# Reading an antibody interface with an Xre/MbcA/ParS-like antitoxin

The target is an antitoxin Xre/MbcA/ParS-like toxin-binding domain-containing protein: MERKTYERFVEDLKRSATAAGKPIIDPKLFARALSMDLQALAADAHVHRVTLSRAQGTEKLQGFLRDALQVLRVATDINGDFRHALFWFRNEPISTFDYLTPEQLVSEGRTQDLVRYLQSLKAGAAG

The starting binder is an antibody Fv: VH: QVQLVQSGAEVKKPGSSVKVSCKASGYTSRMLLISWVRQAPGQGLEYLGYILLYDGYANYNDKFKGRVTITADKSTSTAYMELSSLRSEDTAVYYCARSGALLPSQYFDVWGQGTMVTVSS VL: DVVMTQSPLSLPVTLGQPASISCRSSQSLVNSFGLTLLYWFQQRPGQSPRRLIYKASNRASGVPDRFSGSGSGTDFTLKISRVEAEDVGVYYCMQRRLSSITFGQGTKLEIK

Predicted complex (target, then binder):
Amino acid sequence: MERKTYERFVEDLKRSATAAGKPIIDPKLFARALSMDLQALAADAHVHRVTLSRAQGTEKLQGFLRDALQVLRVATDINGDFRHALFWFRNEPISTFDYLTPEQLVSEGRTQDLVRYLQSLKAGAAG
Amino acid sequence: QVQLVQSGAEVKKPGSSVKVSCKASGYTSRMLLISWVRQAPGQGLEYLGYILLYDGYANYNDKFKGRVTITADKSTSTAYMELSSLRSEDTAVYYCARSGALLPSQYFDVWGQGTMVTVSS
Amino acid sequence: DVVMTQSPLSLPVTLGQPASISCRSSQSLVNSFGLTLLYWFQQRPGQSPRRLIYKASNRASGVPDRFSGSGSGTDFTLKISRVEAEDVGVYYCMQRRLSSITFGQGTKLEIK
């Protein structure tokens, strides 16, 4: 199996188009890449499970997916390994954020706080 | 604090396989990534690959693709490296190391004690 | 693959004198985030490697301040300001800017 890069991952997620021609992020492919079930994804995005199949373009769902991809892009830039960044996203409890994981932080609407924190690592010994 | 304890030395015949274990202890987070590095006698260090222990995803150095398999047992926090079709040049000390998380400061910060694998005909 | 080239490969040093080890990479080790992913390791006789330096110049916890790293891009240096008997061993640079990790050949430091 070939390892996906961030760019290939994003392309695979955006293959679907709406009837309006807008690209949307495929939540099923996103969940598969993160080894999460669809109920967990729906909970993270604060939508009903059925939204993942019938209303994939809703603001709540697409907003969560876009924010998660933003965090994953920054993490991949830091680390250089997209698969490592995916693992970190799901599993790293961050002490500065009451030991919440990046996934939990994005779910709670704290994406910009997390991105600011990641950018701050350029200067510090912790980075 | 994290410690990595490896299995004991092995003596193997050419053509066989070896499976080295690396047990992590003192770890409080699911963020556990284990890398494997080897060192032939009198030689330098050579990277084999890594595993995301609690995910099970493994990645390999292309040089060893097809001969090395890295696996994990989540219930015991143990990673395994199996090398097949052994040759005399595979004689080496095999190390596991924590390759850390996202940050450079956490890369290769803890090493196992090493496992000597001798391949002799 | 990124080739890491160390010099010298053998470094005899008088106790208390400085030592300097060079490491050159075939490609820049600066990633797209601006971090330099260059590490130095020490391996004492019969022991596992021990990390000395990360990010080219940051000392790892517990590493004495007589060790320092410097350099940028493709050229890096590890310095020991005053060599002690316990510093005998082999020193390796390592890169991980790309997904494939590679090590330098090693520099054997000896007391003459």

Numbering runs sequentially along each chain, without an antibody numbering scheme.

The site has three neighboring parts. In the middle, target D77, I78 and N79 finish a helix and offer backbone groups for hydrogen bonding. On one side, a helix bearing R83, H84, F87 and W88 faces the heavy chain, with E92 just beyond it. On the other, target L118 to K122 and the tail ending at G127 lie by the light chain and CDR-H3.

Every structure and binding outcome here is computed rather than measured. Each design is built from and compared with the best one so far, which I call the template.

## CDR-H2 and the light-chain loops

The heavy-chain Y54→F variant shows essentially unchanged predicted binding. This CDR-H2 tyrosine has no consistent target contact, and phenylalanine only grazes target F87. The hydroxyl appears to have little to do here, and the template stays as it is.

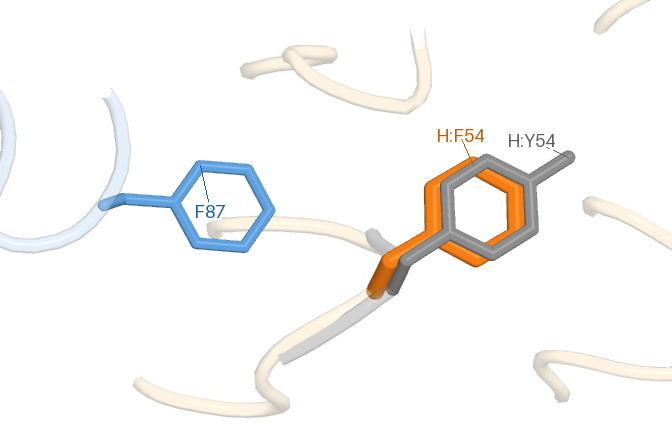
Heavy-chain Y54→F beside target F87, with the old side chain in gray, the new one in orange and target residues in blue. The close-ups each come from a single predicted structure, whose polar contacts are dashed; only those that persist from model to model count as bonds in the text.

Following light-chain L35→F, the target is predicted to be bound far better than by the template. Leucine at this CDR-L1 position rests against target I78, while phenylalanine reaches both I78 and L121. The larger ring plausibly fills a hydrophobic space between two target helices. Nearby, light-chain F33 also picks up L121, and target G127 trades its contact with heavy-chain P104 for a backbone hydrogen bond with heavy-chain S105. This design becomes the template.

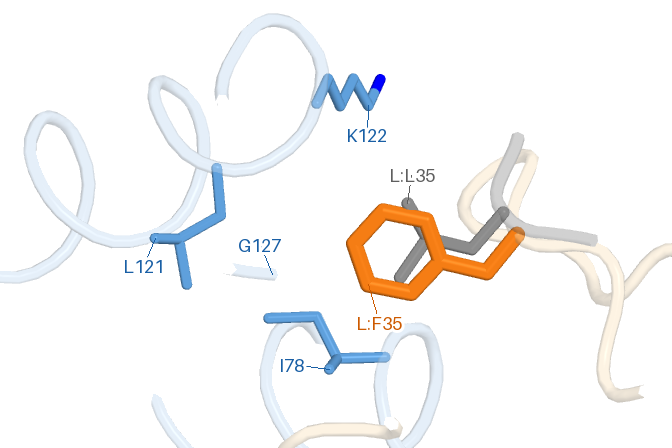
Light-chain L35→F with target I78, L121, K122 and G127.

For heavy-chain Y57→D / light-chain N31→S, the computed effect is strongly unfavorable. In the template, Y57 lies against target R83, and N31 hydrogen bonds to the backbone of target D77 and I78. The variant cannot be placed reliably, so its contacts are unknown. Serine may be too short to keep those bonds, but this pair alone cannot assign blame. Neither mutation is kept.

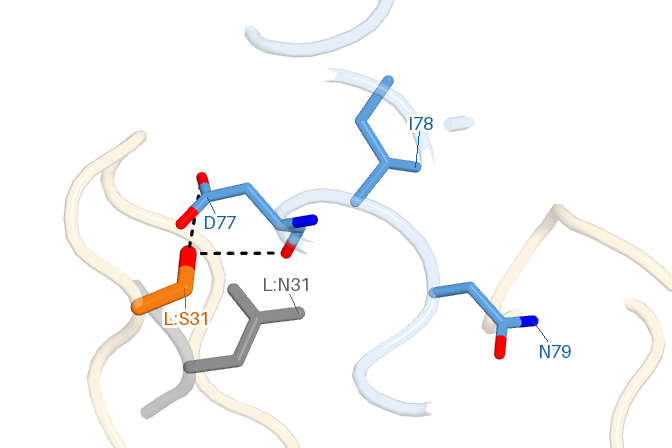
Light-chain N31→S with target D77, I78 and N79.

Carrying light-chain N31→F / L98→H, the binder forms a much weaker modelled interaction than the template. Again there is no trustworthy bound structure. Phenylalanine cannot reproduce the asparagine's side-chain hydrogen bonds, and histidine puts a polar ring where the CDR-L3 leucine meets target G80. Either could hurt, and both are dropped.

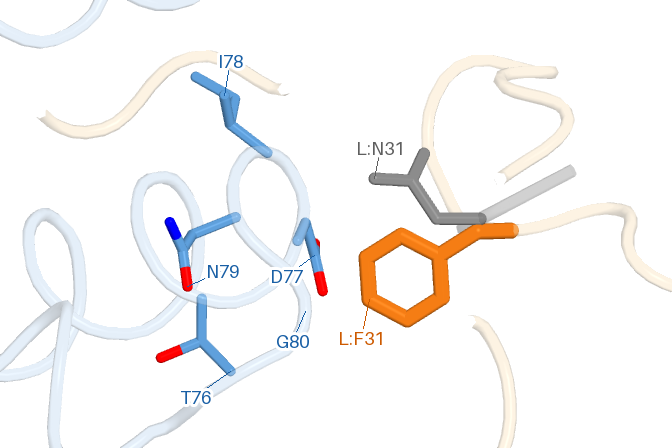
Light-chain N31→F beside the target stretch from T76 to G80.

In silico, the affinity of light-chain L37→H / R96→S falls far below the template's. R96 in CDR-L3 hydrogen bonds to the backbone of target N79, whereas serine makes no lasting contact. Position 37 stays marginal, with leucine brushing N79 and histidine brushing I78 and N79. Losing arginine's long reach is the likelier cause, although the two mutations are not separated. The template is retained.

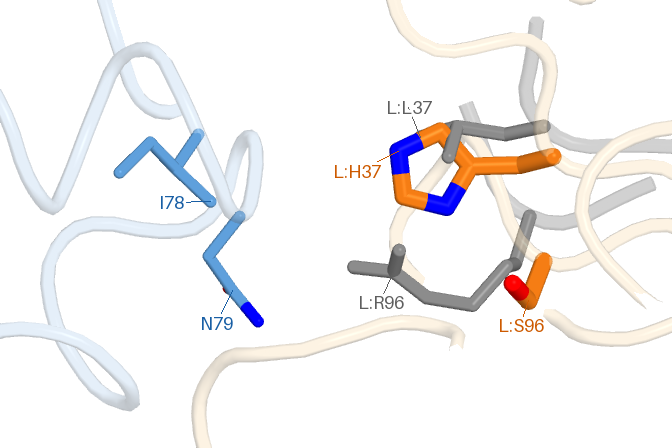
Light-chain L37→H / R96→S with target I78 and N79.

One would expect heavy-chain L32→F / light-chain L98→G to bind more tightly than the template. The direct contacts do not explain it: position 32 only skims target F87 with either residue, and glycine gives up most of the contact with target G80.

The benefit may come from the surrounding loops resettling. Heavy-chain A101 now meets target F87, while light-chain R96 and K55 gain hydrogen bonds to target H84 and the G124 backbone, respectively. Some contacts go, including the bonds from heavy-chain Y50 to target D81 and heavy-chain Y107 to target N79. Both mutations enter the template.

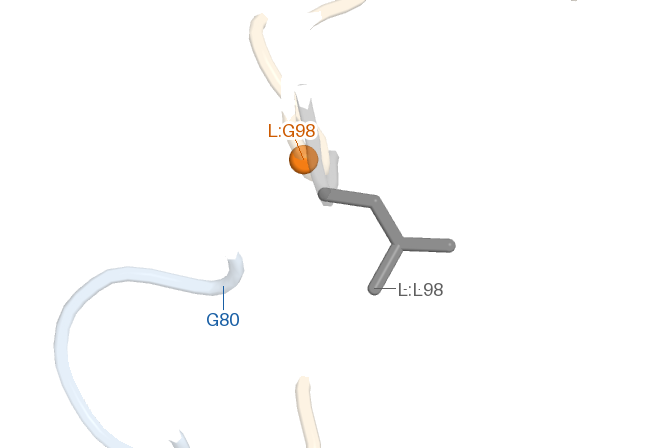
Light-chain L98→G next to target G80.

## CDR-H1 and the surface around target I78

The heavy-chain S29→T / Y54→V variant shows about the same predicted binding as the template. Threonine loses serine's glancing contact with target E92, while valine sits more firmly against target F87 than tyrosine does. These small changes may cancel, or neither may matter. They are not carried forward.

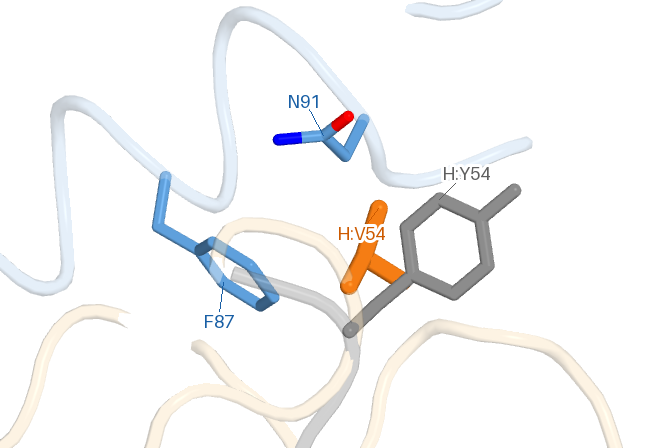
Heavy-chain Y54→V with target F87 and N91.

After heavy-chain M31→S / L103→F, the target is predicted to be bound better than by the template. In CDR-H1, serine gives up methionine's contact with target F87, stays against N91 and E92, and adds a hydrogen bond to E92. A small hydroxyl group is a reasonable match for that polar edge.

In CDR-H3, leucine contacts only target G127, whereas phenylalanine also reaches I78, L118 and L121, joining light-chain F35 on the hydrophobic patch. Both changes make chemical sense, so the credit stays with the pair, which becomes part of the template.

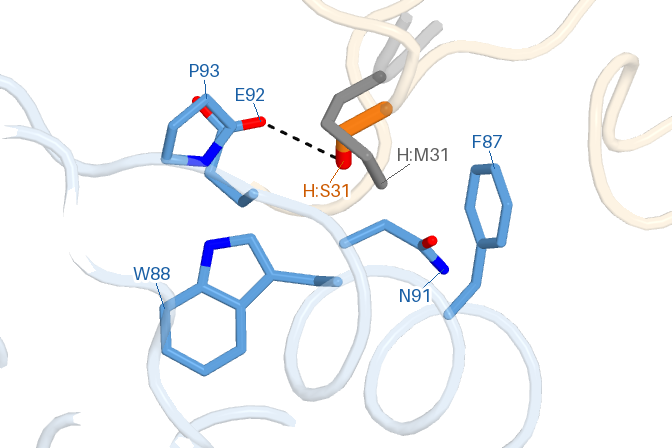
Heavy-chain M31→S with target F87, W88, N91, E92 and P93.

The computed effect of light-chain F33→Y is unfavorable. Phenylalanine lies against target D77, I78, Q119 and K122. Tyrosine loses Q119 but hydrogen bonds to the L118 backbone and, through its own backbone, to K122. Meanwhile, heavy-chain L102 loses packing against target N79 and A85. Accommodating the hydroxyl may shift the fit enough to outweigh the new bonds. F33 stays.

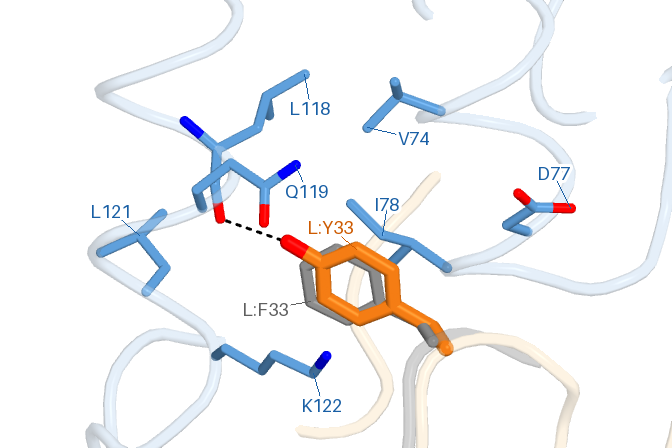
Light-chain F33→Y among target residues including D77, I78, L118, Q119 and K122.

## CDR-H2 and CDR-H3 along the target's H84 helix

With heavy-chain L52→M, the modelled interaction roughly matches the template's. Leucine contacts target F87, and the longer, more flexible methionine extends to R83 and H84 as well. However, heavy-chain A101 loses its backbone hydrogen bond to target N79, which may offset the wider coverage. The template keeps leucine.

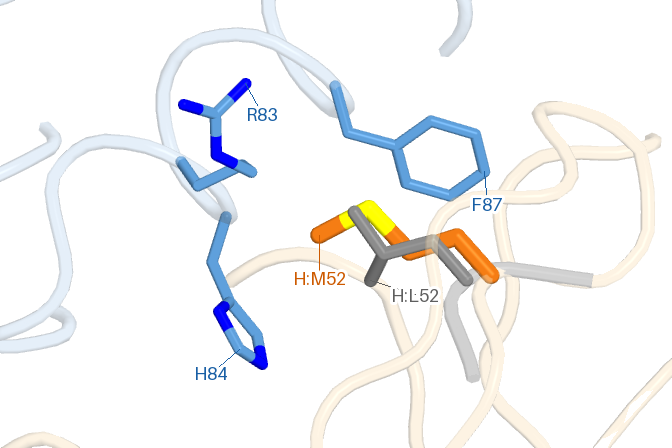
Heavy-chain L52→M with target R83, H84 and F87.

In silico, affinity declines sharply with heavy-chain S31→G / L102→S, and the pair is set aside. In the template, L102 nestles among target A75, I78, N79, A85 and W88, and its backbone hydrogen bonds to N79. Serine would leave much of that pocket empty, while glycine at 31 has no hydroxyl to offer target E92. These are inferences from the template, since the variant's placement is uncertain.

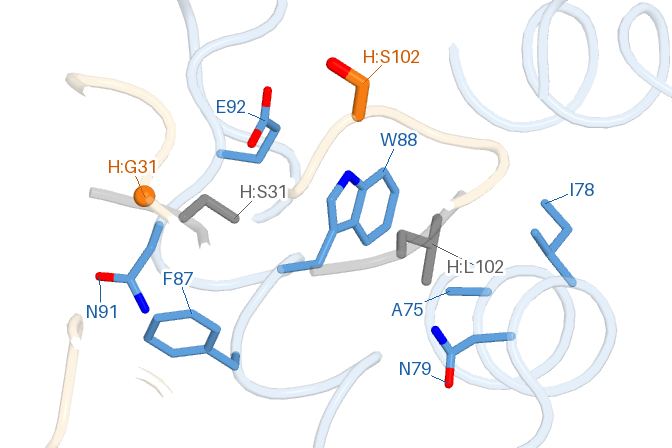
Heavy-chain S31→G / L102→S laid onto the template's pose, with target A75, I78, N79, F87, W88, N91 and E92.

One would expect heavy-chain Y57→D alone to bind about as tightly as the template. Tyrosine's packing against target R83 dwindles to a faint contact, with no salt bridge despite the opposite charges. The mutation is not adopted, but its tolerance suggests that light-chain N31→S drives the loss in the earlier pair, with the caveat that the template has since changed.

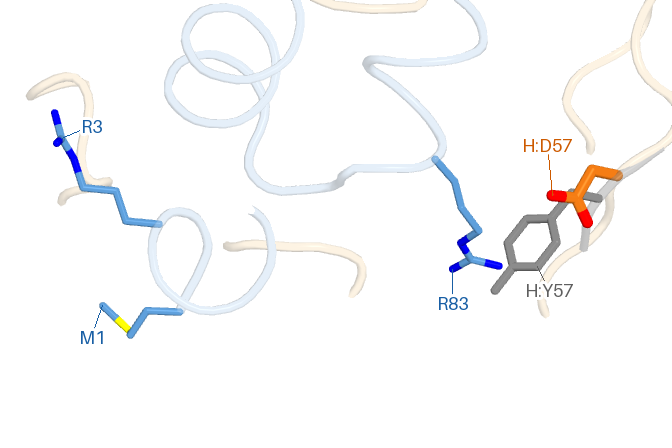
Heavy-chain Y57→D with target M1, R3 and R83.

The heavy-chain Y50→F variant shows no real change in predicted binding. The ring stays against target H84 but loses its hydrogen bond to it, and heavy-chain L33 also slips off H84. That bond apparently adds little, perhaps because water serves the histidine equally well. Y50 remains in the template.

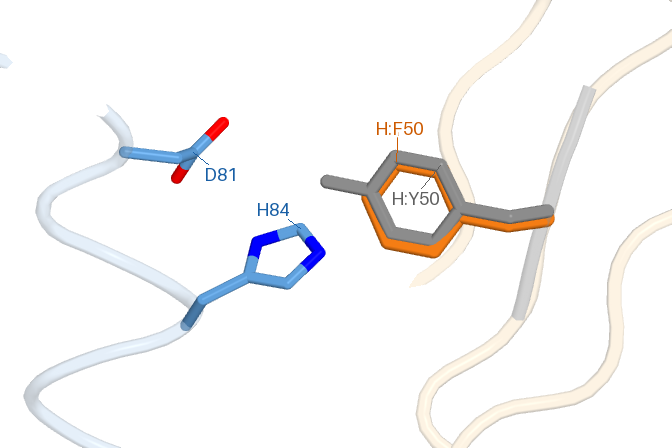
Heavy-chain Y50→F with target D81 and H84.

## The loops around target D77 and W88

Following heavy-chain S31→N / light-chain N31→D, the target is expected to be bound far worse than by the template. The heavy-chain asparagine looks comfortable, keeping the hydrogen bond to target E92 and adding contacts with F87 and W88. The light-chain aspartate, however, loses the bonds to the backbone of target D77 and I78.

Aspartate has asparagine's shape, but it cannot donate to a backbone carbonyl and brings negative charge near D77. That makes it the likelier culprit, consistent with the serine and phenylalanine designs at this position. Neither mutation is kept.

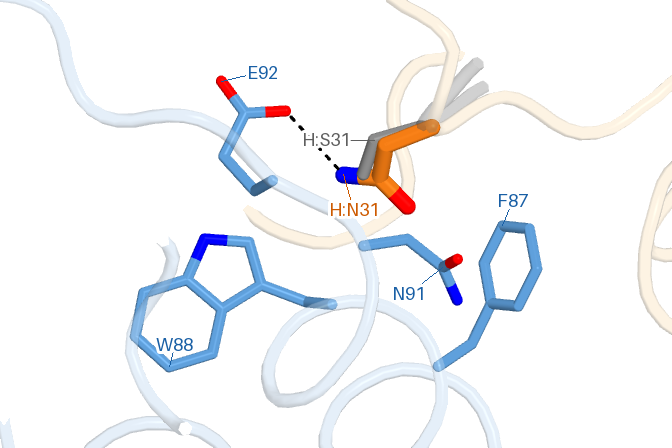
Heavy-chain S31→N with target F87, W88, N91 and E92.

On its own, heavy-chain L102→S has a strongly unfavorable computed effect. No dependable binding geometry emerges once a small polar side chain replaces the leucine between target A75, I78, A85 and W88. L102 therefore looks like a hydrophobic anchor, and it stays. Its loss could account for the earlier result with heavy-chain S31→G, leaving that glycine's own effect unknown.

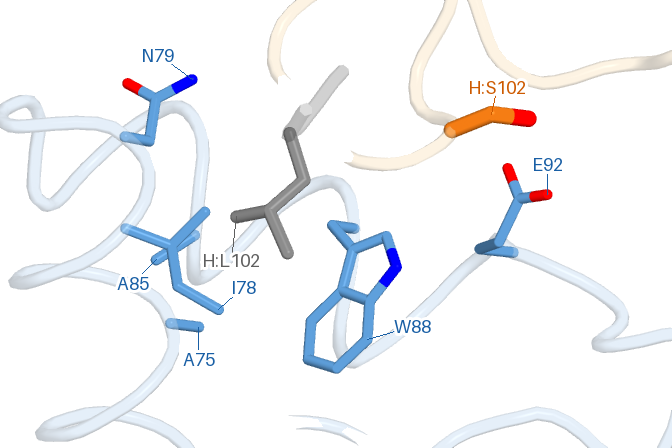
Heavy-chain L102→S laid onto the template's pose, with target A75, I78, N79, A85, W88 and E92.

Carrying heavy-chain L102→M / light-chain F33→D, the binder forms a far weaker predicted interaction than the template. Methionine keeps target A75, I78, W88 and the backbone bond to N79, but loses packing against N79 and A85. Aspartate forms a salt bridge with target K122, yet abandons I78 and Q119 and sits close to the like-charged D77. Repulsion and poorer hydrophobic coverage may both contribute, and the pair is not adopted.

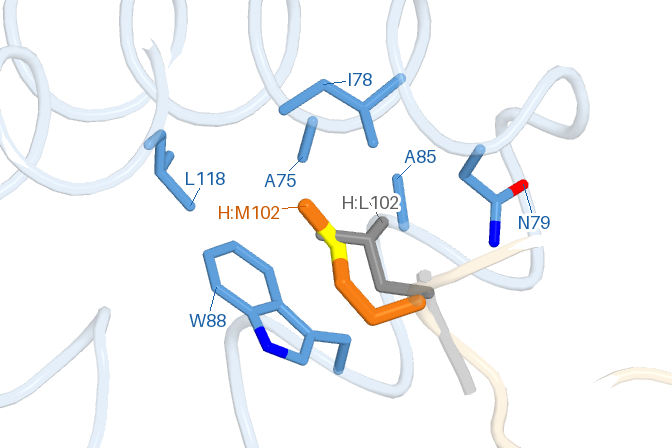
Heavy-chain L102→M with target A75, I78, N79, A85, W88 and L118.

## The whole interface

The best design combines heavy-chain M31→S / L32→F / L103→F with light-chain L35→F / L98→G. It has a confidently modelled interface and is predicted to bind far better than the start.

Its sequence is: VH: QVQLVQSGAEVKKPGSSVKVSCKASGYTSRSFLISWVRQAPGQGLEYLGYILLYDGYANYNDKFKGRVTITADKSTSTAYMELSSLRSEDTAVYYCARSGALFPSQYFDVWGQGTMVTVSS VL: DVVMTQSPLSLPVTLGQPASISCRSSQSLVNSFGFTLLYWFQQRPGQSPRRLIYKASNRASGVPDRFSGSGSGTDFTLKISRVEAEDVGVYYCMQRRGSSITFGQGTKLEIK

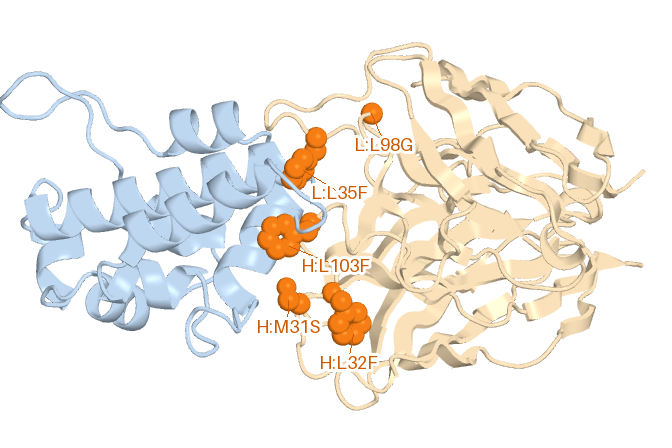
The final complex, with the target in pale blue, the binder in pale orange and side chains that differ from the start as orange spheres.

The predictions favor a binder that surrounds target I78 with hydrophobic side chains. That means leucine at heavy-chain 102 in the pocket by target W88, and phenylalanines at light-chain 33 and 35 toward the L118 to K122 helix. Heavy-chain F103 extends this cluster, though its benefit is seen only together with heavy-chain S31 at target E92.

They also favor hydrogen-bond donors facing the target's D77 to N79 backbone, supplied by light-chain N31 and R96, although that evidence comes from paired mutations. CDR-H2 is more forgiving, with little predicted effect from the substitutions at heavy-chain 50, 52, 54 and 57.

The changes to avoid are a small polar residue at heavy-chain 102, a hydroxyl or probably an acid at light-chain 33, and replacements that give up the hydrogen bonds of light-chain 31 or 96.